A lysine on a helix of the KH-like domain of the GTPase Der, from Pseudomonas fluorescens, marks this binding site. Both chains of an antibody Fv meet its positive charge with acidic side chains.

Target: TRWPTSRLTQILEDAVGEHAPPMVNNRRIKLRYAHLGGANPPLIVIHGNQVEKVPKSYVRYLENTYRRVLKLVGTPIRIEFKGGE

Starting design: VH: QVQLVESGGGVVRPGRSLRLSCAASGFTLTSFYMNWVRQAPGKGLEWVAYIYGTEGMKYYRDSVKGRFTISRDDSKNTLYLQMNSLRTEDTAVYYCARDIDLQLVKLDPDDNGAVWGLGTTVTVSS VL: DIVMTQSPLSLSVTPGEPASISCRSSQSLVNPNGEIYLDWYLQKPGHSPQLLIYLASNRYSGVPDRFSGSGSGTEYTLKISRVEAEDVGVYYCMQSELNPETFGQGTKLEIK

A model of the two together, with the target as the first chain:
């Protein structure tokens, strides 16, 4: 199953709106958009600034959010980040 | 069998460099947060750095940032810690550690659980 | 950085008696998803650390049921209902709610 970038980005925006990533060194971690990066298991790639500073707990929050919204029962989801966009 | 084996420790003078290796077997490094954790003689545990994902996202404790580099060679399934500009306070046993995969650990703890190596000793002294 | 403070730093327990180890964090470890990013480790003499409890209260595979974890917010407890000789070592709490990950200073458990 394939999800479009617009849907994955909307889920990201909603997740960030409910609970923003922590501030680091007085700068906000910015997560700008998400797209599908692979399958089996689904890999969601999130682009943003200072993404290397995202703590494991926030990655887990995003994983839980995507699994819930995309209705992935029994299927792991992977999240990776790309910075410099 | 899932296993982590560290090597590369030794005795060096301050200002010198060492590269630690951690050979992984039984799993693919990129699927887990992989950590270096150290323990100075007679002291507690101190997290040093982690690497995660196919892009190799990295994070370092402040006291080693700019001096240490965590990396891995996926073709050798080996994690590294390049330690430059070593100081006496870097003296410790260095452990390589795989984090638990919280999505899968209850289903299959052997393949998705926590793993620690036996450690390799770094002594920095004049 | 989140500071993790353990108490006591040392305890001596008669075999078969209970033991309790506290861990306090300088800020909440409760994630918005409801999970609590607090783990407990045991380091037996001469060995590397081993995981006992993850997410505050989940017993790791192979860990005897005499070990239990509890707590929320900034205060957490590891309990051993009946201490055995094999439980000797240093116990650490560790948080992964925020970077950098940090450990408590350790609690040494000995047998009387």
């Amino acid at each position: 199953t394939r999800w479009p970038t617009s849907r994955l980005t909307q889920i990201l925006e909603d997740a960030v709106g409910e609970h923003a990533p922590p501030m680091v060194n007085n700068r906000r971690i910015k997560l700008r958009y998400a797209h599908l990066g692979g399958a089996n298991p689904p890999l969601i790639v999130i682009h943003g600034n200072q993404v290397e500073k995202v703590p494991k707990s926030y990655v887990r929050y995003l994983e839980n959010t995507y699994r819930r919204v995309l209705k992935l029962v029994g299927t792991p989801i992977r999240i990776e980040f790309k910075g410099g966009e | 069998q899932v296993q982590l084996v560290e090597s590369g420790g030794g005795v060096v003078r301050p200002g010198r460099s060492l590269r630690l290796s951690c050979a992984a077997s039984g799993f693919t490094l990129t699927s887990f947060y992989m950590n270096w954790v150290r323990q100075a003689p007679g002291k507690g545990l101190e997290w040093v750095a982690y690497i995660y994902g196919t892009e190799g996202m990295k994070y370092y404790r402040d006291s080693v940032k700019g001096r240490f580099t965590i990396s891995r060679d996926d073709s050798k399934n080996t994690l590294y810690l390049q330690m430059n500009s070593l100081r006496t306070e870097d003296t410790a046993v260095y452990y390589c550690a795989r984090d638990i995969d919280l999505q899968l650990v209850k289903l299959d703890p052997d393949d998705n659980g926590a793993v620690w190596g036996l450690g390799t000793t770094v002594t920095v002294s004049s | 950085d989140i500071v993790m403070t353990q108490s006591p730093l040392s305890l001596s327990v008669t075999p078969g008696e209970p033991a309790s180890i506290s861990c306090r964090s300088s800020q909440s470890l409760v994630n918005p998803n409801g999970e609590i990013y607090l783990d407990w480790y045991l380091q037996k003499p001469g060995h590397s650390p081993q995981l006992l409890i993850y997410l505050a209260s989940n017993r790791y595979s192979g860990v005897p049921d005499r070990f239990s974890g509890s707590g929320s917010g900034t205060e957490y407890t590891l309990k051993i209902s009946r201490v055995e000789a094999e439980d000797v070592g240093v116990y650490y709490c560790m948080q992964s709610e925020l970077n950098p990950e940090t450990f408590g200073q350790g609690t040494k458990l000995e047998i009387k």

All structures and outcomes here are computed predictions, and none comes from an experiment. Binder residues carry H: (heavy) or L: (light) and are numbered sequentially along each chain. Target residues, such as that lysine, K56, have no prefix. Each round edits the working design, the best so far, and is compared with it.

## Round 1

Problem: If L:Y37->W goes into CDR-L1, is the modelled complex more or less stable?

Solution: More stable. Tyrosine rests against S57 and R60, and tryptophan also reaches K56. Its broader ring probably covers this helical surface better. The edit enters the working design.

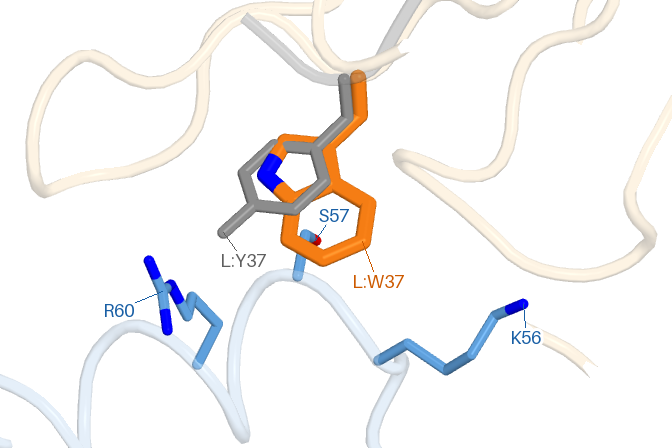
L:Y37->W, with the old side chain gray, the new one orange, and target residues K56, S57 and R60 blue. These views use one predicted model apiece and draw its polar contacts as dashes; only those that persist from model to model count as bonds in the text.

## Round 2

Problem: Is H:Y33->W, in CDR-H1, predicted to hurt or help binding?

Solution: It probably hurts. Tryptophan keeps tyrosine's contact with K56 and adds V59, but L:N33 loses Y61. Extra reach evidently need not mean a better fit, and tyrosine stays.

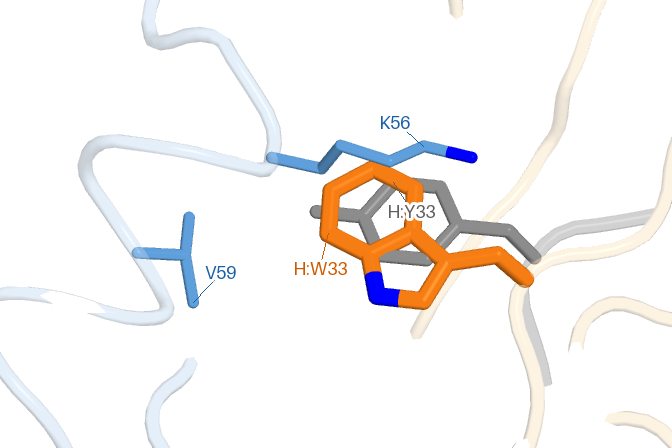
H:Y33->W beside target residues K56 and V59.

## Round 3

Problem: Does H:T54->S/L:E35->D/L:W37->F help or hurt predicted binding?

Solution: It hurts. In CDR-H2, H:S54 still hydrogen-bonds to E80, and in CDR-L1, L:D35 still pairs with R60, but neither packs against its partner any longer. L:F37 loses K56. The smaller side chains may together leave the interface too loose, and none is kept.

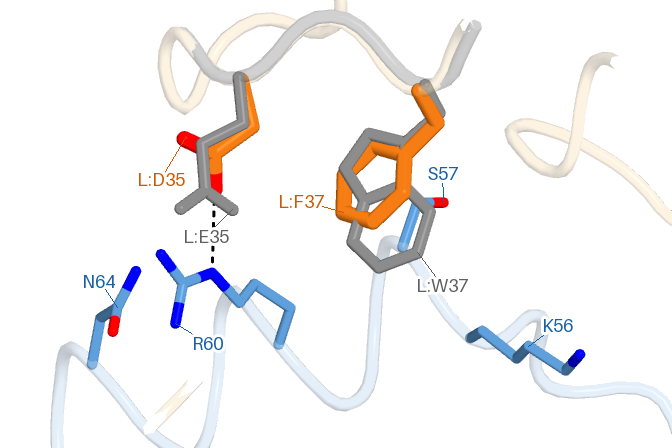
L:W37->F/L:E35->D with target residues K56, S57, R60 and N64.

## Round 4

Problem: After L:N31->Q/L:W37->L in CDR-L1, is the binder expected to bind more or less avidly?

Solution: Less avidly, it seems. Glutamine preserves asparagine's contacts with S57, whereas leucine gives up K56 and R60. Losing the broad ring is the likelier cause, though the edits are not separated. The working design stands.

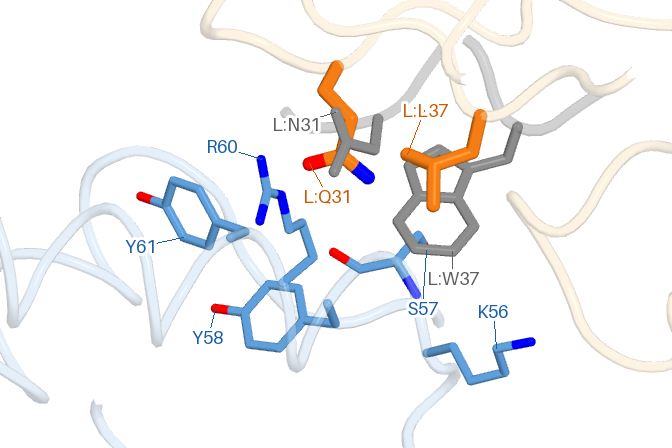
L:N31->Q/L:W37->L near target residues K56, S57 and R60.

## Round 5

Problem: Should you expect H:T54->K/H:D99->W/L:L98->F to leave modelled binding intact, or change it?

Solution: Change it, greatly for the worse. In CDR-H3, H:D99 forms a salt bridge with K56, while tryptophan finds no lasting partner. H:K54 keeps only its backbone hydrogen bond to E80, and in CDR-L3 L:F98 trades P22 for P55. Removing a countercharge from K56 plausibly contributes. All three edits are dropped.

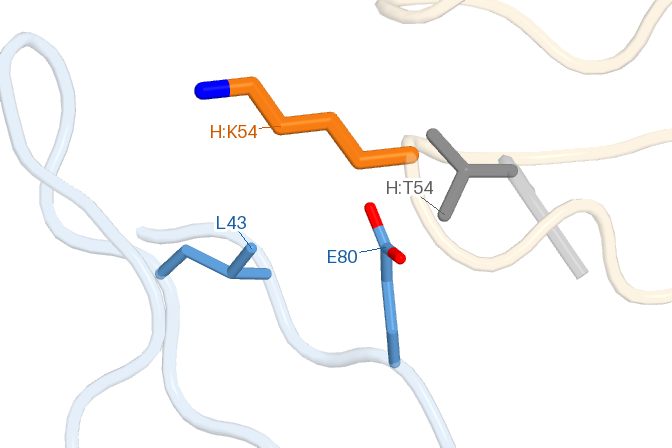
H:T54->K beside target residues L43 and E80.

## Round 6

Problem: With H:E55->H/L:S96->T, is the predicted complex more or less stable?

Solution: More stable. In CDR-H2, glutamate only grazes E80 and F81, while histidine hydrogen-bonds to E80 through backbone and side chain and lies against K82. Removing an acid near E80 may help too. In CDR-L3, threonine skims K56 and S57 much as serine does. The credit cannot be divided here, and both edits carry forward.

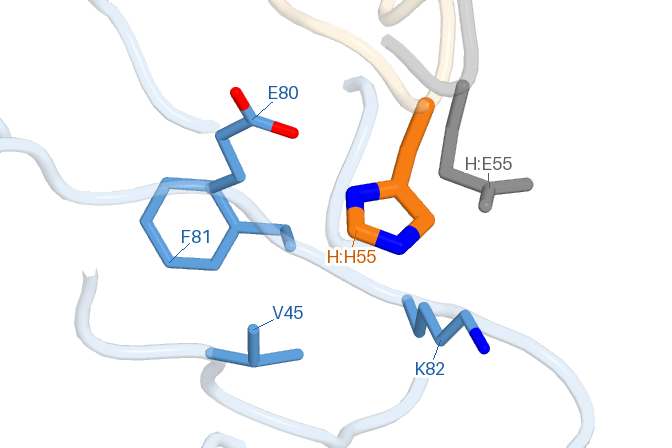
H:E55->H with target residues E80, F81 and K82.

## Round 7

Problem: Is the reversal L:T96->S predicted to hurt or help binding?

Solution: It hurts. Neither side chain makes much contact, so direct interactions do not explain this. L:N31 loses its hold on S57 and L:P32 leaves Y58, suggesting that threonine supports CDR-L1 in this setting. Threonine stays.

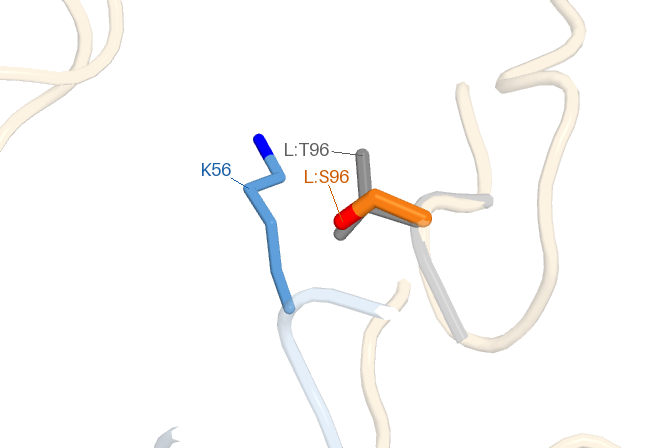
L:T96->S near target residue K56.

## Round 8

Problem: Does H:H55->L/L:E101->D help or hurt computed binding?

Solution: It hurts slightly. Leucine keeps the backbone hydrogen bond to E80 and replaces histidine's side-chain bond with packing. In CDR-L3, the shorter aspartate still bridges to K56. Either edit could account for the small cost, and neither is adopted.

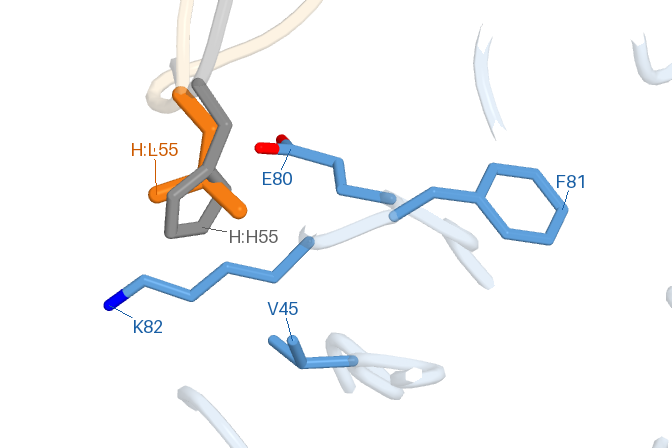
H:H55->L beside target residues V45, E80, F81 and K82.

## Round 9

Problem: After H:M57->V/L:T96->Y/L:E101->Y, does the modelled binder bind more or less avidly?

Solution: Far less avidly, it seems. In CDR-H2, valine scarcely reaches F81, where methionine packs. L:Y96 remains marginal to the interface. L:Y101 touches and hydrogen-bonds to K56 but cannot replace glutamate's charge, and the H:D99 salt bridge disappears too. Leaving K56 without its acidic partners may be especially costly. The working design is unchanged.

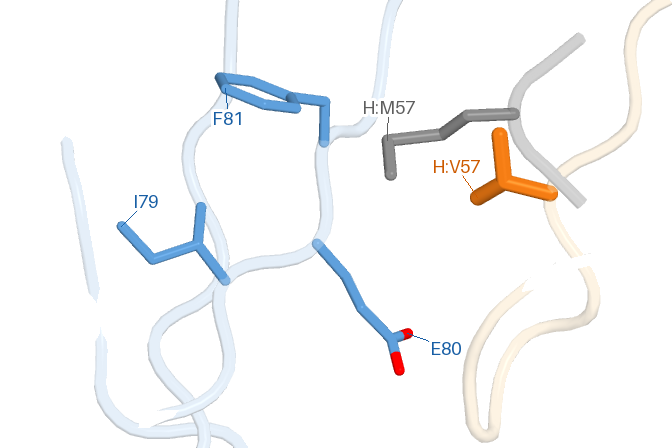
H:M57->V with target residues I79, E80 and F81.

## Round 10

Problem: Should H:M57->H/L:N31->Y/L:N33->L leave predicted binding intact, or change it?

Solution: Change it, for the worse. Histidine keeps F81 and adds hydrogen bonds to the V51 and E52 backbone. In CDR-L1, L:Y31 abandons S57 for A20, P22 and Y58, and L:L33 loses N64. L:E97 also loses its side-chain bond to S57. Disruption around S57 may outweigh the gains, and the edits are set aside.

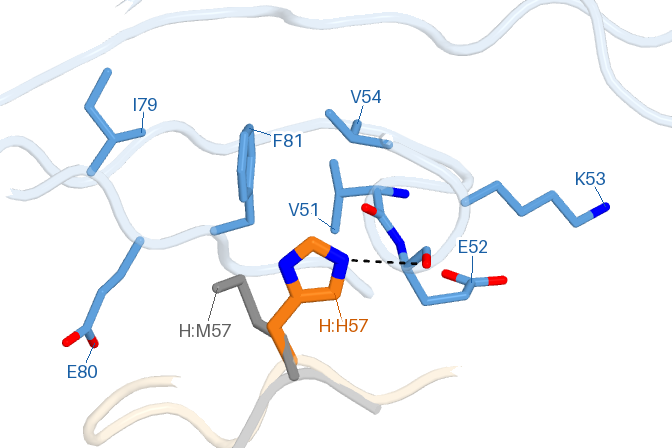
H:M57->H among target residues V51, E52, V54 and F81.

## Round 11

Problem: If H:Q103->E/L:P32->Y/L:N99->W goes in, is the computed complex more or less stable?

Solution: Less stable. In CDR-H3, glutamine hydrogen-bonds to E63 and the I77 backbone and rests on P76. Glutamate forfeits these, pairing with R67 but placing negative charge near E63, and H:D101 loses its bridge to R78. Those costs may exceed what L:Y32 gains at S57 and L:W99 at K53, V54 and K56. Nothing carries forward.

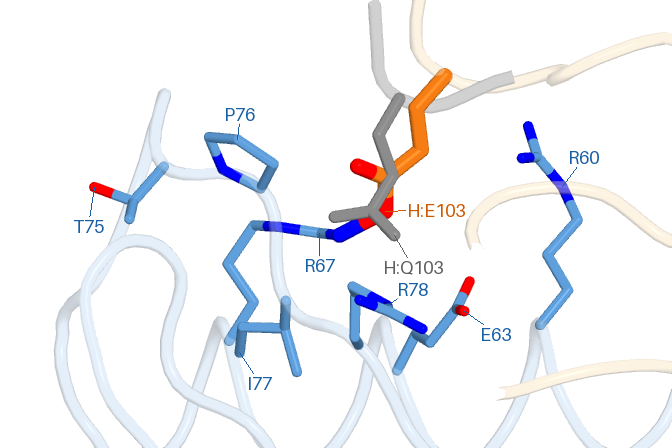
H:Q103->E with target residues E63, R67, P76 and I77.

## Round 12

Problem: Is L:N33->D/L:W37->Y expected to hurt or help binding?

Solution: It hurts. Aspartate keeps Y61 but loses N64, tyrosine no longer reaches K56, and nearby L:N31 slips off S57. This agrees with the preference for tryptophan in round 1, although aspartate may share the blame. Both edits are discarded.

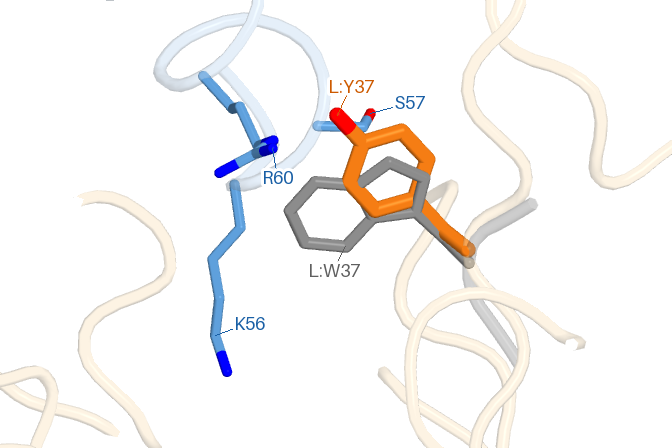
L:W37->Y against target residues K56, S57 and R60.

## Round 13

Problem: Does L:E101->D alone help or hurt predicted binding?

Solution: It hurts, and glutamate stays. Both acids bridge to K56, so the contacts offer no clear explanation, though glutamate's length may allow better geometry. The milder loss in round 8 suggests that H:L55 is not the liability there.

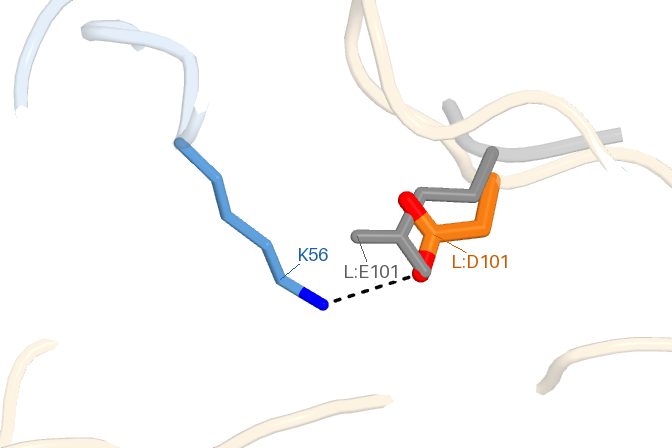
L:E101->D beside target residue K56.

## Round 14

Problem: After H:H55->G, is the binder predicted to bind more or less avidly?

Solution: Slightly less avidly. Glycine loses histidine's contacts with E80 and K82 and may loosen the loop. The small penalty suggests that these contacts are secondary. Histidine is retained.

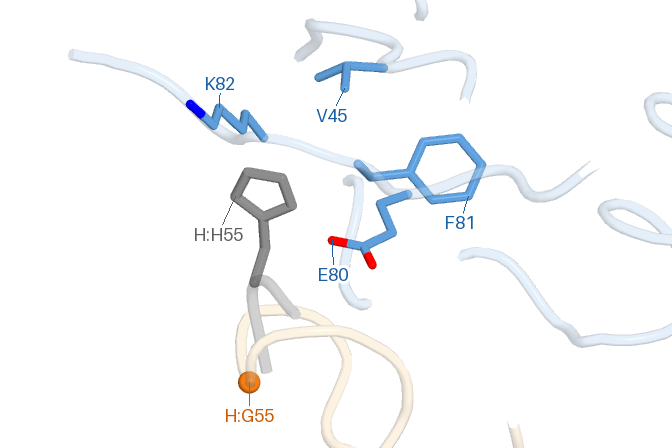
H:H55->G near target residues E80, F81 and K82.

## Round 15

Problem: Should you expect H:H55->L/L:T96->S/L:E97->L to leave modelled binding intact, or change it?

Solution: Change it, slightly for the better. H:L55 and, in CDR-L3, L:L97 lose side-chain hydrogen bonds but keep backbone ones, to E80 and S57 respectively. L:S96 remains peripheral, while L:N33 gains a hydrogen bond to N64. These contacts do not clearly explain the gain. Since L:T96->S alone is unfavorable, its companions apparently compensate. All three edits are kept.

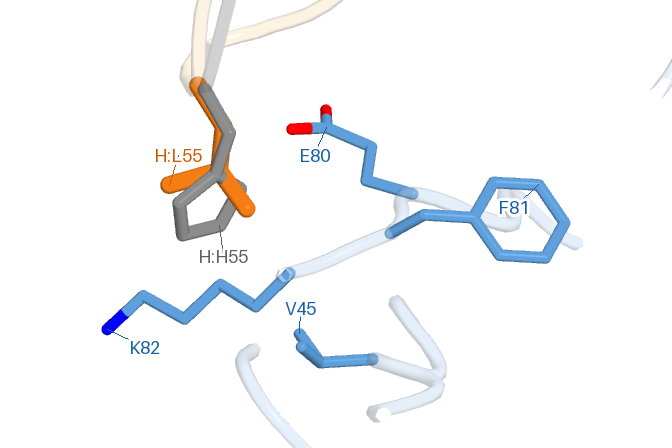
H:H55->L with target residues V45, E80, F81 and K82.

## The resulting design

The working design from round 15 is the best overall and is predicted to bind far better than the start. Its net edits are H:E55->L/L:Y37->W/L:E97->L.

Final design: VH: QVQLVESGGGVVRPGRSLRLSCAASGFTLTSFYMNWVRQAPGKGLEWVAYIYGTLGMKYYRDSVKGRFTISRDDSKNTLYLQMNSLRTEDTAVYYCARDIDLQLVKLDPDDNGAVWGLGTTVTVSS VL: DIVMTQSPLSLSVTPGEPASISCRSSQSLVNPNGEIWLDWYLQKPGHSPQLLIYLASNRYSGVPDRFSGSGSGTEYTLKISRVEAEDVGVYYCMQSLLNPETFGQGTKLEIK

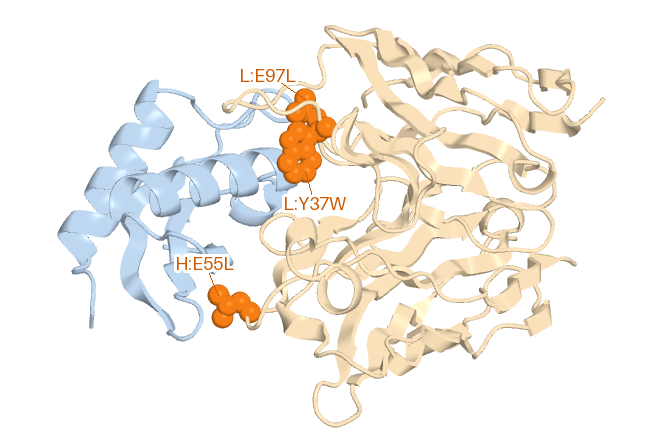
The final complex, with the target pale blue, the binder pale orange, and side chains that differ from the start as orange spheres.

## What this target wants

The predictions favor surrounding K56 with acids and aromatic rings: aspartate at H:99, glutamate rather than aspartate at L:101, probably tyrosine at H:33, and tryptophan at L:37, spanning K56, S57 and R60. The largest losses both involve replacing one of those acids with an aromatic residue, though always alongside other edits.

Around that core, the favored design has neutral amides at L:N31, L:N33 and H:Q103, hydrogen-bonding to S57, N64 and E63 respectively. Acidic L:E35 and H:D101 meet R60 and R78, while H:T54 bonds to E80 and the long, nonpolar H:M57 reaches F81. These preferences are less certain because no edit tests them singly. Leucine is accommodated at H:55 and L:97, where the backbone supplies the hydrogen bonds.

The predictions argue against stripping charge from around K56, shrinking L:W37 or, more tentatively, placing an acid beside E63. They favor preserving the polar network over adding bulky side chains merely for extra contact.